The target is a nuclear transport factor 2 family protein from an unclassified Vibrio, possibly a single domain of it. Its binding site is largely helical and hydrophobic, with loops and charged residues alongside.

Target sequence: MEIKRVMDLYSSLSSNNLDTLSEVYHEEINFIDPLHEIHGLESLELYFSGLYENVTSCQFEFLFTQQSDRSAFLTWVMHLKHPKLNRHRTIHVNGCTHLQFEGDKVIYHRDYFDAGQMLYRQLPVLGSVLRRIDARAVK

Starting 78-residue minibinder: SDVENVTDEELKKMSPKELMDLIRELLRNYAKKHEDDLDKEIKALMKEFREFAKGASPLTALMMFRLAYKKLVKAIRQ

Co-folded model of the target and the binder:
């Protein structure tokens, strides 16, 4: 039940439905991804609002889920379209999520995804610069 | 030294513009140290960052630029 609420949230999440975060997340939520660590529901609402501003679409395809006791794991592919990213073509990001529950709400949420892979697809000039620097480091 | 050694806590306090300026300085220092002419690449990168920031929320720009800084520092130190 608890894991399905997170999956439903991810499937429907947009800049217009952030009010539903309180139905899924505990007030003292600890939310972590490769870029941020967010504490508390108010901060999480601000974080999600910023992430989804100007996103054309963001949809999650869940590949594997497992729940035991008061924790869960999910693996997924995020399908993201943003007008300033990847020439507005769909971006695929593979990731997984570790959850811990208190009651029926998520109190710990950690996303793991390859932020470098996402970065290089979004910022190809940056990728070119990194490759040039890396080529020298091999020496 | 100070541009390569910005802590995560210091990065969290920077605006997207401050992060862009930090990255520009980081790459100019790298180019000077290695006698490499990166002027065209740095200009193209700053243009790319500005275009990205026009379409992104401030938070999204912060996320991407902080990650860019960390990746660049890691690459430079290898």
């Amino acid at each position: 039940m608890e894991i399905k609420r997170v999956m439903d949230l991810y499937s429907s999440l947009s800049s217009n439905n952030l009010d539903t975060l309180s139905e899924v997340y505990h007030e003292e939520i600890n939310f972590i991804d490769p870029l941020h660590e967010i504490h508390g529901l108010e901060s999480l609402e601000l974080y999600f609002s910023g992430l989804y501003e100007n996103v054309t679409s963001c949809q999650f395809e869940f590949l594997f889920t497992q729940q035991s006791d008061r924790s869960a794991f999910l693996t997924w592919v995020m399908h993201l379209k943003h007008p300033k990213l990847n020439r507005h073509r769909t971006i695929h990001v593979n990731g997984c999520t570790h959850l811990q529950f208190e009651g029926d709400k998520v109190i710990y949420h950690r996303d793991y995804f390859d932020a470098g892979q996402m970065l290089y697809r979004q910022l190809p000039v940056l990728g070119s610069v990194l490759r040039r620097i890396d080529a020298r480091a091999v020496k | 030294s100070d541009v390569e050694n910005v802590t995560d806590e210091e990065l969290k306090k920077m605006s997207p513009k401050e992060l862009m300026d930090l990255i520009r300085e980081l790459l100019r220092n790298y180019a000077k140290k290695h006698e490499d002419d990166l002027d065209k690449e740095i200009k193209a990168l700053m243009k790319e960052f500005r275009e990205f920031a026009k379409g992104a929320s401030p938070l999204t720009a912060l996320m991407m630029f902080r990650l860019a800084y960390k990746k660049l520092v890691k690459a430079i130190r290898q």

The binder meets the site mainly through its third and fourth helices, and every substitution is made in the binder. All structures and binding effects described here are computed, not measured.

## Step 1: positions 63, 67 and 71

What happens when methionine 63 to valine, leucine 67 to glycine and lysine 71 to glutamate arrive together in helix 4? Computed binding goes up, and this becomes the current lead.

The binder shifts on the target. Val63 keeps the target's Leu35 and His36 but loses Leu51, while Gly67 gives up leucine's packing and only grazes Tyr120. Lys71 lay against the target's Leu130; Glu71 adds Gly116, Tyr120 and a salt bridge to Arg121, despite the like charge of nearby Asp114. No one substitution can take the credit.

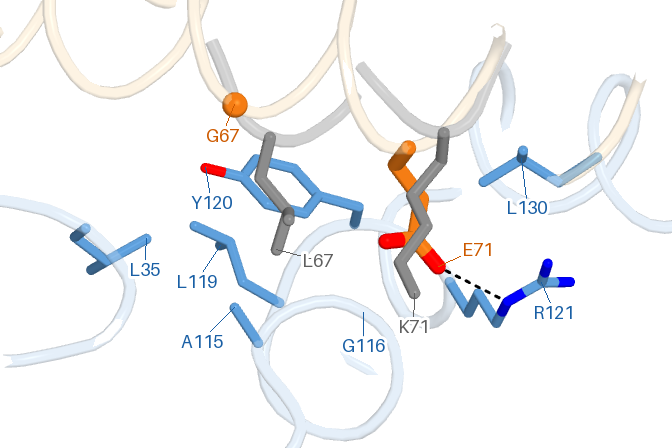
Lysine 71 to glutamate and leucine 67 to glycine, with old side chains gray, new ones orange, and target residues including Tyr120 and Arg121 blue. These views use one predicted model apiece and draw its polar contacts as dashes; the text follows the consensus of the predictions, so the two can differ.

## Step 2: position 48

How does glutamate 48 to alanine fare in helix 3? The predicted effect is negative. Glu48 hydrogen-bonds to the backbone of the target's Val125 and Leu126. Alanine still touches Val125 but has no carboxylate to accept those bonds, which probably explains the drop.

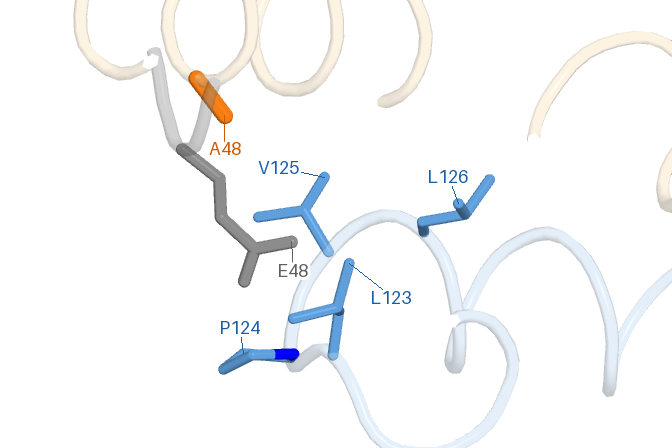
Glutamate 48 to alanine beside the target's Val125 and Leu126.

## Step 3: position 63

What about valine 63 to isoleucine? Computed binding goes up, making this the current lead. Ile63 keeps valine's contacts with the target's Leu35 and His36, reaches Tyr47, and gains a backbone hydrogen bond to Tyr120. The extra carbon seems to fill the space better while preserving valine's branching.

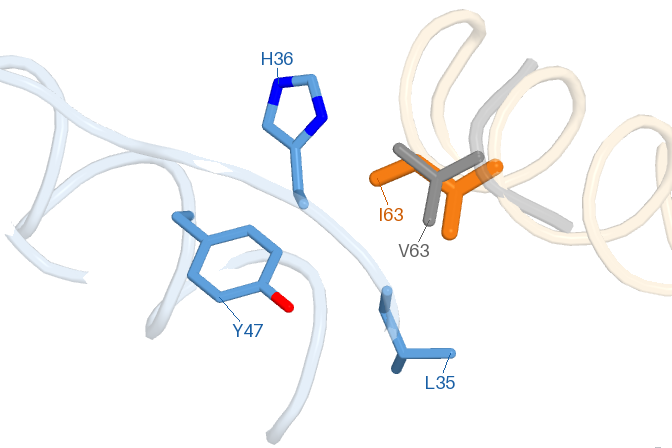
Valine 63 to isoleucine among the target's Leu35, His36 and Tyr47.

## Step 4: position 48

Does glutamate 48 to isoleucine suit its hydrophobic neighbours? It scores far below the current lead in predicted binding. Glu48 rests on the target's Leu123 and Val125 while making its hydrogen bonds. Isoleucine cannot supply those bonds, but the variant has no reliable pose, so its contacts are unknown.

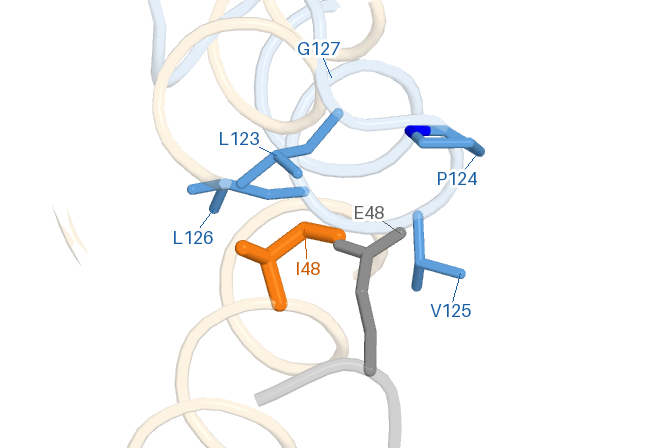
Glutamate 48 to isoleucine, laid onto the earlier pose near the target's Leu123, Val125 and Leu126.

## Step 5: positions 41, 55 and 64

What follows from glutamate 41 to phenylalanine, glycine 55 to alanine and methionine 64 to isoleucine? Computed binding goes down sharply.

Phe41 trades a salt bridge with the target's Arg132 for packing against Arg132 and Val129. Ala55 touches the target's Lys84, where glycine made a backbone hydrogen bond to Asn54. Ile64 keeps the target's Leu119 but loses Tyr120. Any of these could contribute.

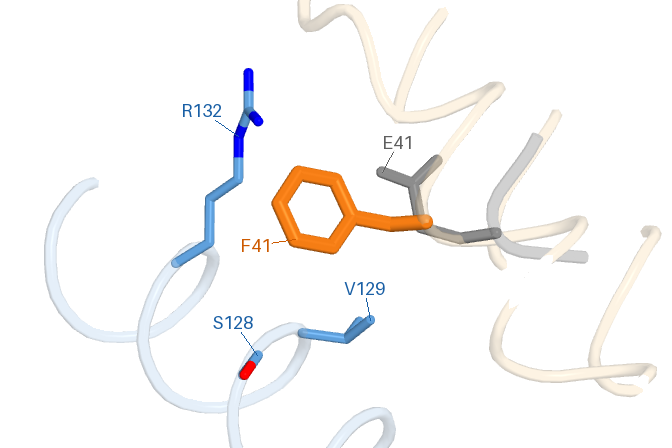
Glutamate 41 to phenylalanine near the target's Val129 and Arg132.

## Step 6: position 68

Does alanine 68 to serine, in helix 4, matter? The predicted effect is strongly negative. Both residues only brush the target's Tyr120 and Leu126, and the binder's Tyr30 loses a hydrogen bond to Arg136. These contacts hardly explain so large a drop; a hydroxyl may be costly in such nonpolar surroundings.

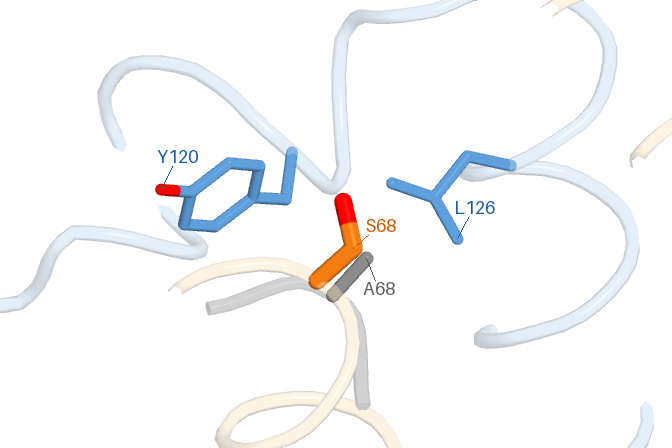
Alanine 68 to serine near the target's Tyr120 and Leu126.

## Step 7: position 67

What does glycine 67 to valine do? Computed binding goes down steeply. Where glycine skimmed the target's Tyr120, valine presses on Leu119. The binder's Phe49 and Phe52 regain the target's Leu123, as in the starting design, while Glu71 loses Tyr120. Glycine may leave the room helix 4 needs to settle close to that tyrosine.

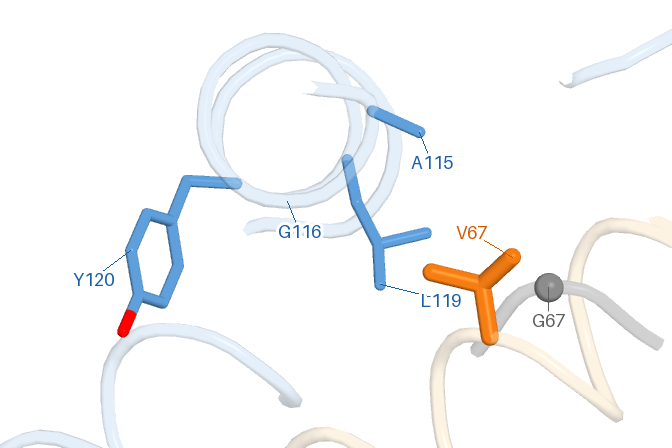
Glycine 67 to valine beside the target's Leu119 and Tyr120.

## Step 8: position 60

How does threonine 60 to glutamate compare, early in helix 4? It scores below the current lead in predicted binding. Threonine has only a glancing contact with the target's Gly50, and glutamate adds equally faint ones with Leu51, Asn54 and His82. The cause is unclear, though the new charge finds no firm partner.

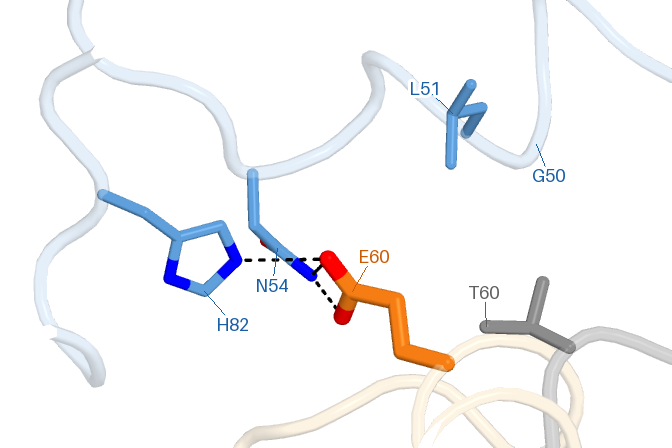
Threonine 60 to glutamate near the target's Gly50, Leu51, Asn54 and His82.

## Step 9: position 63

Is isoleucine 63 to leucine an even exchange? The predicted effect is negative. Leucine retains the target's His36 but loses Leu35, Tyr47 and the backbone hydrogen bond to Tyr120. Since the side chains are isomers, shape is the likely cause.

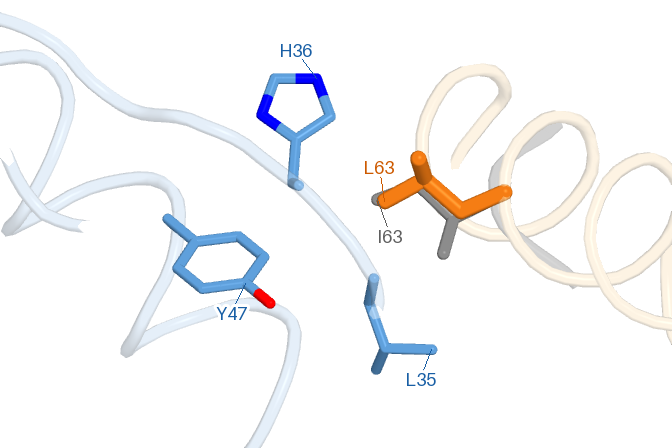
Isoleucine 63 to leucine with the target's Leu35, His36 and Tyr47.

## Step 10: position 64

Where does methionine 64 to lysine take the design? Computed binding goes down heavily. Methionine lies against the target's Leu119 and Tyr120, whereas the lysine variant cannot be placed with confidence. Burying a charge against that hydrophobic patch is a plausible problem.

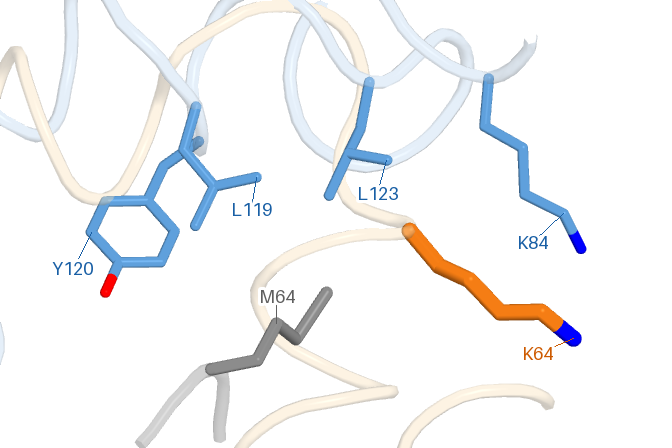
Methionine 64 to lysine, laid onto the earlier pose near the target's Leu119, Tyr120 and Leu123.

## Step 11: positions 49, 59 and 63

What comes of phenylalanine 49 to methionine, leucine 59 to valine and isoleucine 63 to phenylalanine? Together they score below the current lead in predicted binding.

Met49 loses phenylalanine's hold on the target's Leu126. Val59 meets the target's Tyr47, where leucine only grazed His36, and Phe63 exchanges Tyr47 for Phe113. The lost packing may outweigh the new, but the effects cannot be separated.

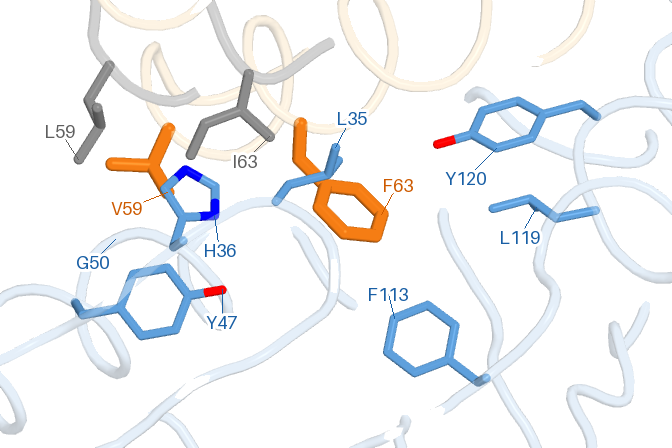
Isoleucine 63 to phenylalanine and leucine 59 to valine near the target's Leu35, His36, Tyr47 and Phe113.

## Step 12: position 64

How does the site respond to methionine 64 to phenylalanine? The predicted effect is positive, and this becomes the current lead. Phe64 keeps the target's Leu119 and Tyr120, adds Leu123, and makes a backbone hydrogen bond to Tyr120. The binder's Ala68 now packs against Tyr120 too. A flat, rigid ring appears to cover this patch better than flexible methionine.

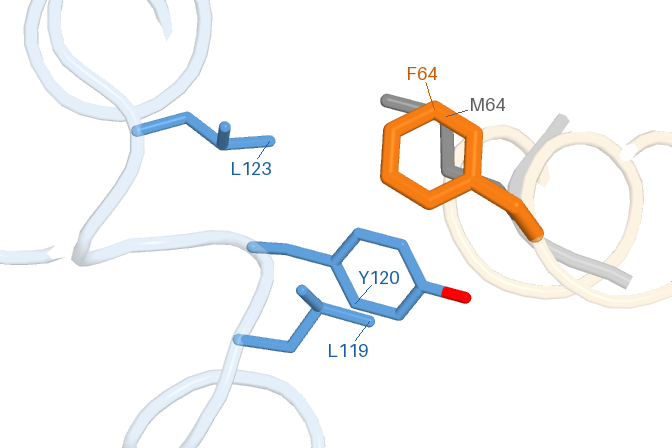
Methionine 64 to phenylalanine with the target's Leu119, Tyr120 and Leu123.

## Step 13: positions 27, 30 and 66

What about leucine 27 to tryptophan and tyrosine 30 to isoleucine in helix 2, along with arginine 66 to threonine? Computed binding goes down.

Trp27 extends from the target's Val129 to Ile133. Ile30, however, scarcely reaches Ile133 and loses Arg136, both of which tyrosine covered. Thr66 drops a faint contact with the target's His36. Losing the tyrosine is a plausible cause, though it is not tested alone.

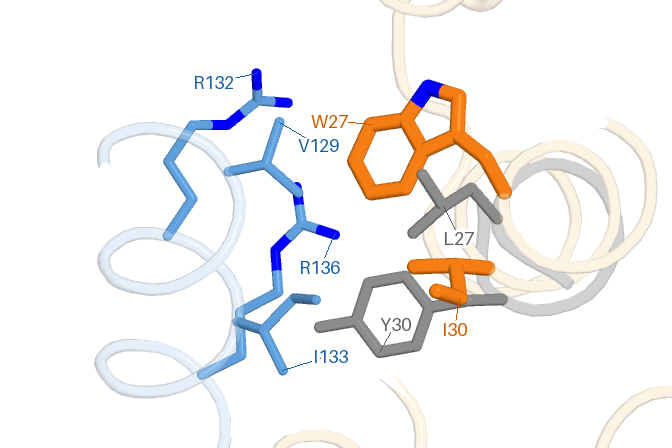
Leucine 27 to tryptophan and tyrosine 30 to isoleucine near the target's Val129, Ile133 and Arg136.

## Step 14: position 71

What does glutamate 71 to methionine change? Computed binding stays about level, and the current lead is kept. Methionine gives up both the salt bridge to the target's Arg121 and the repulsion from Asp114. It keeps Gly116, Tyr120 and Leu130 and adds Leu35 and Ala115, while the binder's Ile63 loses some packing. Gains and losses seem to cancel, so the salt bridge looks replaceable.

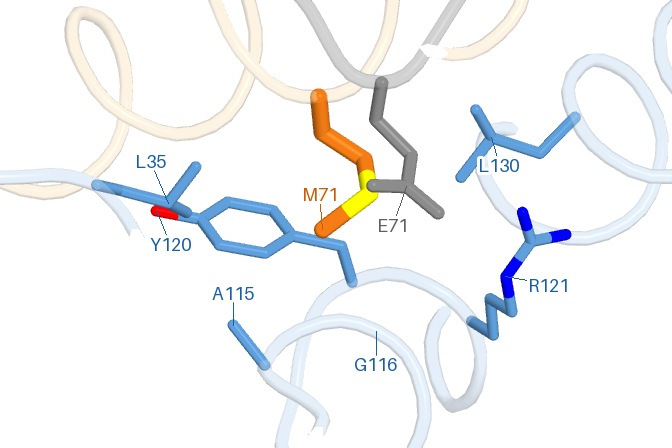
Glutamate 71 to methionine among the target's Leu35, Tyr120, Arg121 and Leu130.

## Step 15: position 64

How does the larger ring of phenylalanine 64 to tryptophan fare? The predicted effect is severely negative. Trp64 keeps the target's Leu119 and the backbone hydrogen bond, but no longer packs against Tyr120 or Leu123. The binder's Ile63 also loses the target's Tyr47, suggesting that the ring is too bulky and disturbs its neighbours.

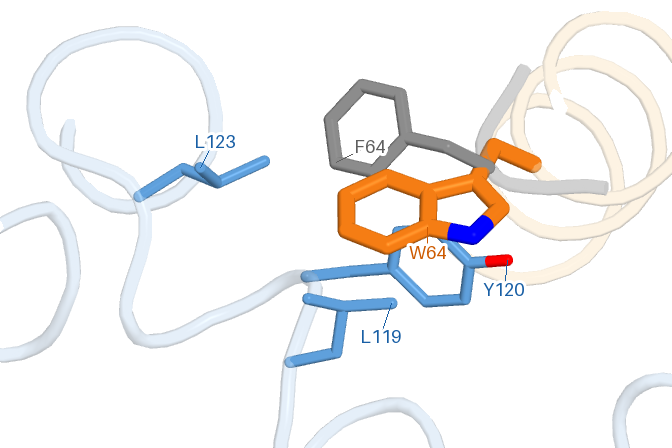
Phenylalanine 64 to tryptophan beside the target's Leu119, Tyr120 and Leu123.

## Step 16: position 48

With Phe64 in place, what does glutamate 48 to isoleucine do? Computed binding again goes down sharply. This time contacts can be read: Ile48 touches the target's Val125 but loses Leu123 and the hydrogen bonds to the target's backbone. The binder's Phe49 also slips off Leu126.

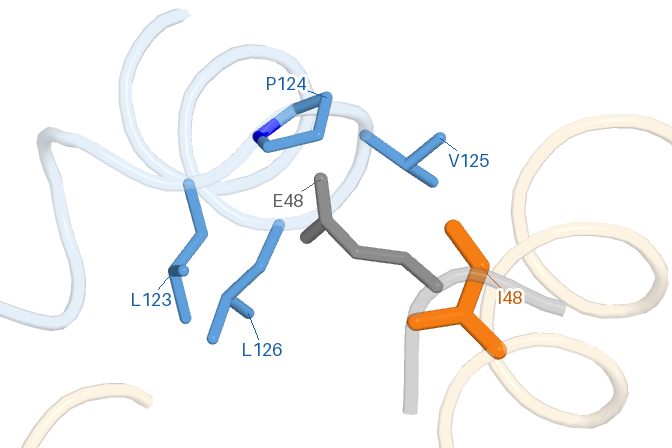
Glutamate 48 to isoleucine near the target's Leu123, Val125 and Leu126.

## Step 17: position 48

Is glutamate 48 to leucine any different? It too scores far below the current lead in predicted binding, with the same contacts lost. Alanine, isoleucine and leucine differ in shape, yet none can hydrogen-bond through its side chain, which points to the missing carboxylate.

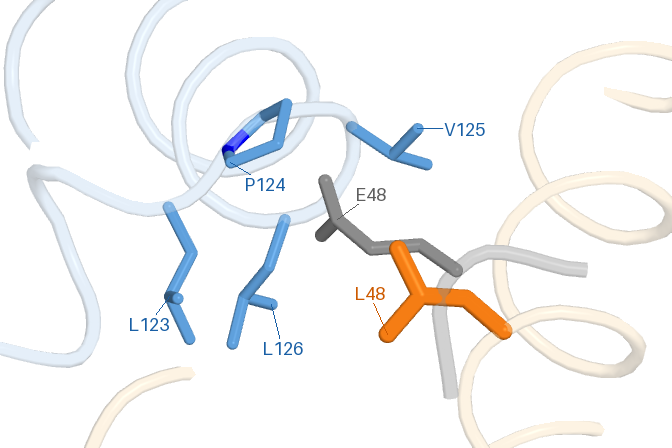
Glutamate 48 to leucine near the target's Leu123, Val125 and Leu126.

## Step 18: positions 41, 52 and 75

What results from glutamate 41 to lysine, phenylalanine 52 to histidine and alanine 75 to valine? The predicted effect is roughly neutral, so the current lead stays.

Lys41 turns the salt bridge with the target's Arg132 into a like-charge encounter, but packs against Arg132 and Val129 and hydrogen-bonds to Ser128. His52 touches the target's Leu123, where phenylalanine had no stable contact. Val75 spreads from the target's Ile133 to Leu130 and Asp134. The new contacts may offset the charge reversal.

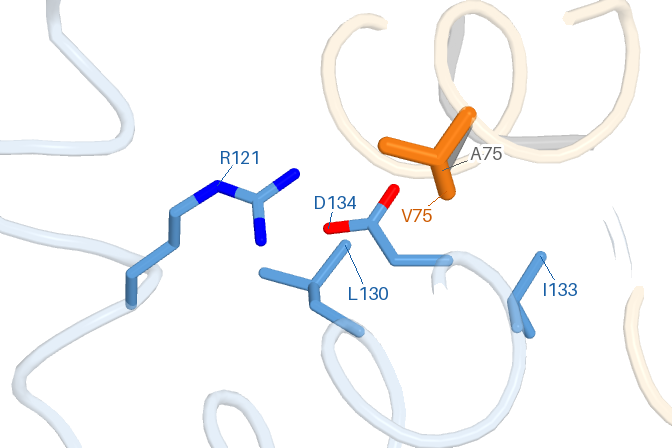
Alanine 75 to valine near the target's Leu130, Ile133 and Asp134.

## What this target wants

The best design comes from step 12 and carries Ile63, Phe64, Gly67 and Glu71. It scores far above the start in predicted binding, with a confidently modelled interface.

Final sequence: SDVENVTDEELKKMSPKELMDLIRELLRNYAKKHEDDLDKEIKALMKEFREFAKGASPLTALIFFRGAYKELVKAIRQ

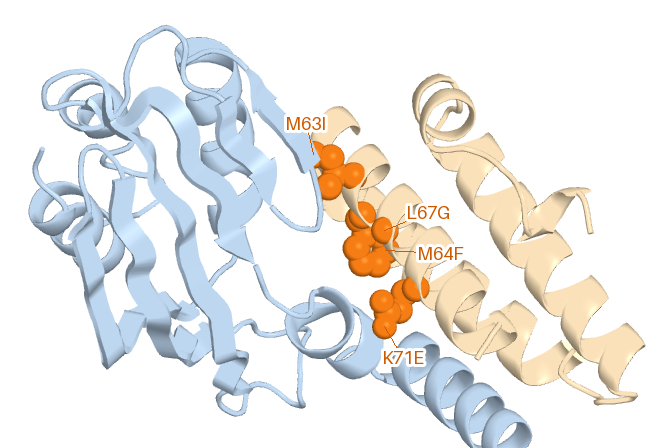
The final complex, with the target pale blue, the binder pale orange and side chains that differ from the start as orange spheres.

The predictions favor a closely fitted helix 4. Binder position 63 prefers isoleucine against the target's Leu35, His36 and Tyr47, and position 64 prefers phenylalanine against Leu119, Tyr120 and Leu123. Glycine at 67 and alanine at 68 suit the close approach to Tyr120, while 71 accepts glutamate or methionine.

On helix 3, they favor keeping Glu48 for its hydrogen bonds to the backbone of the target's Val125 and Leu126. The binder's Tyr30, Leu45, Phe49 and Leu72 supply further packing, and Asp36 and Glu41 pair with the target's Arg132, though none is tested alone.

The predictions argue against nonpolar replacements at binder position 48, glutamate at 60, leucine at 63, lysine or tryptophan at 64, valine at 67 and serine at 68.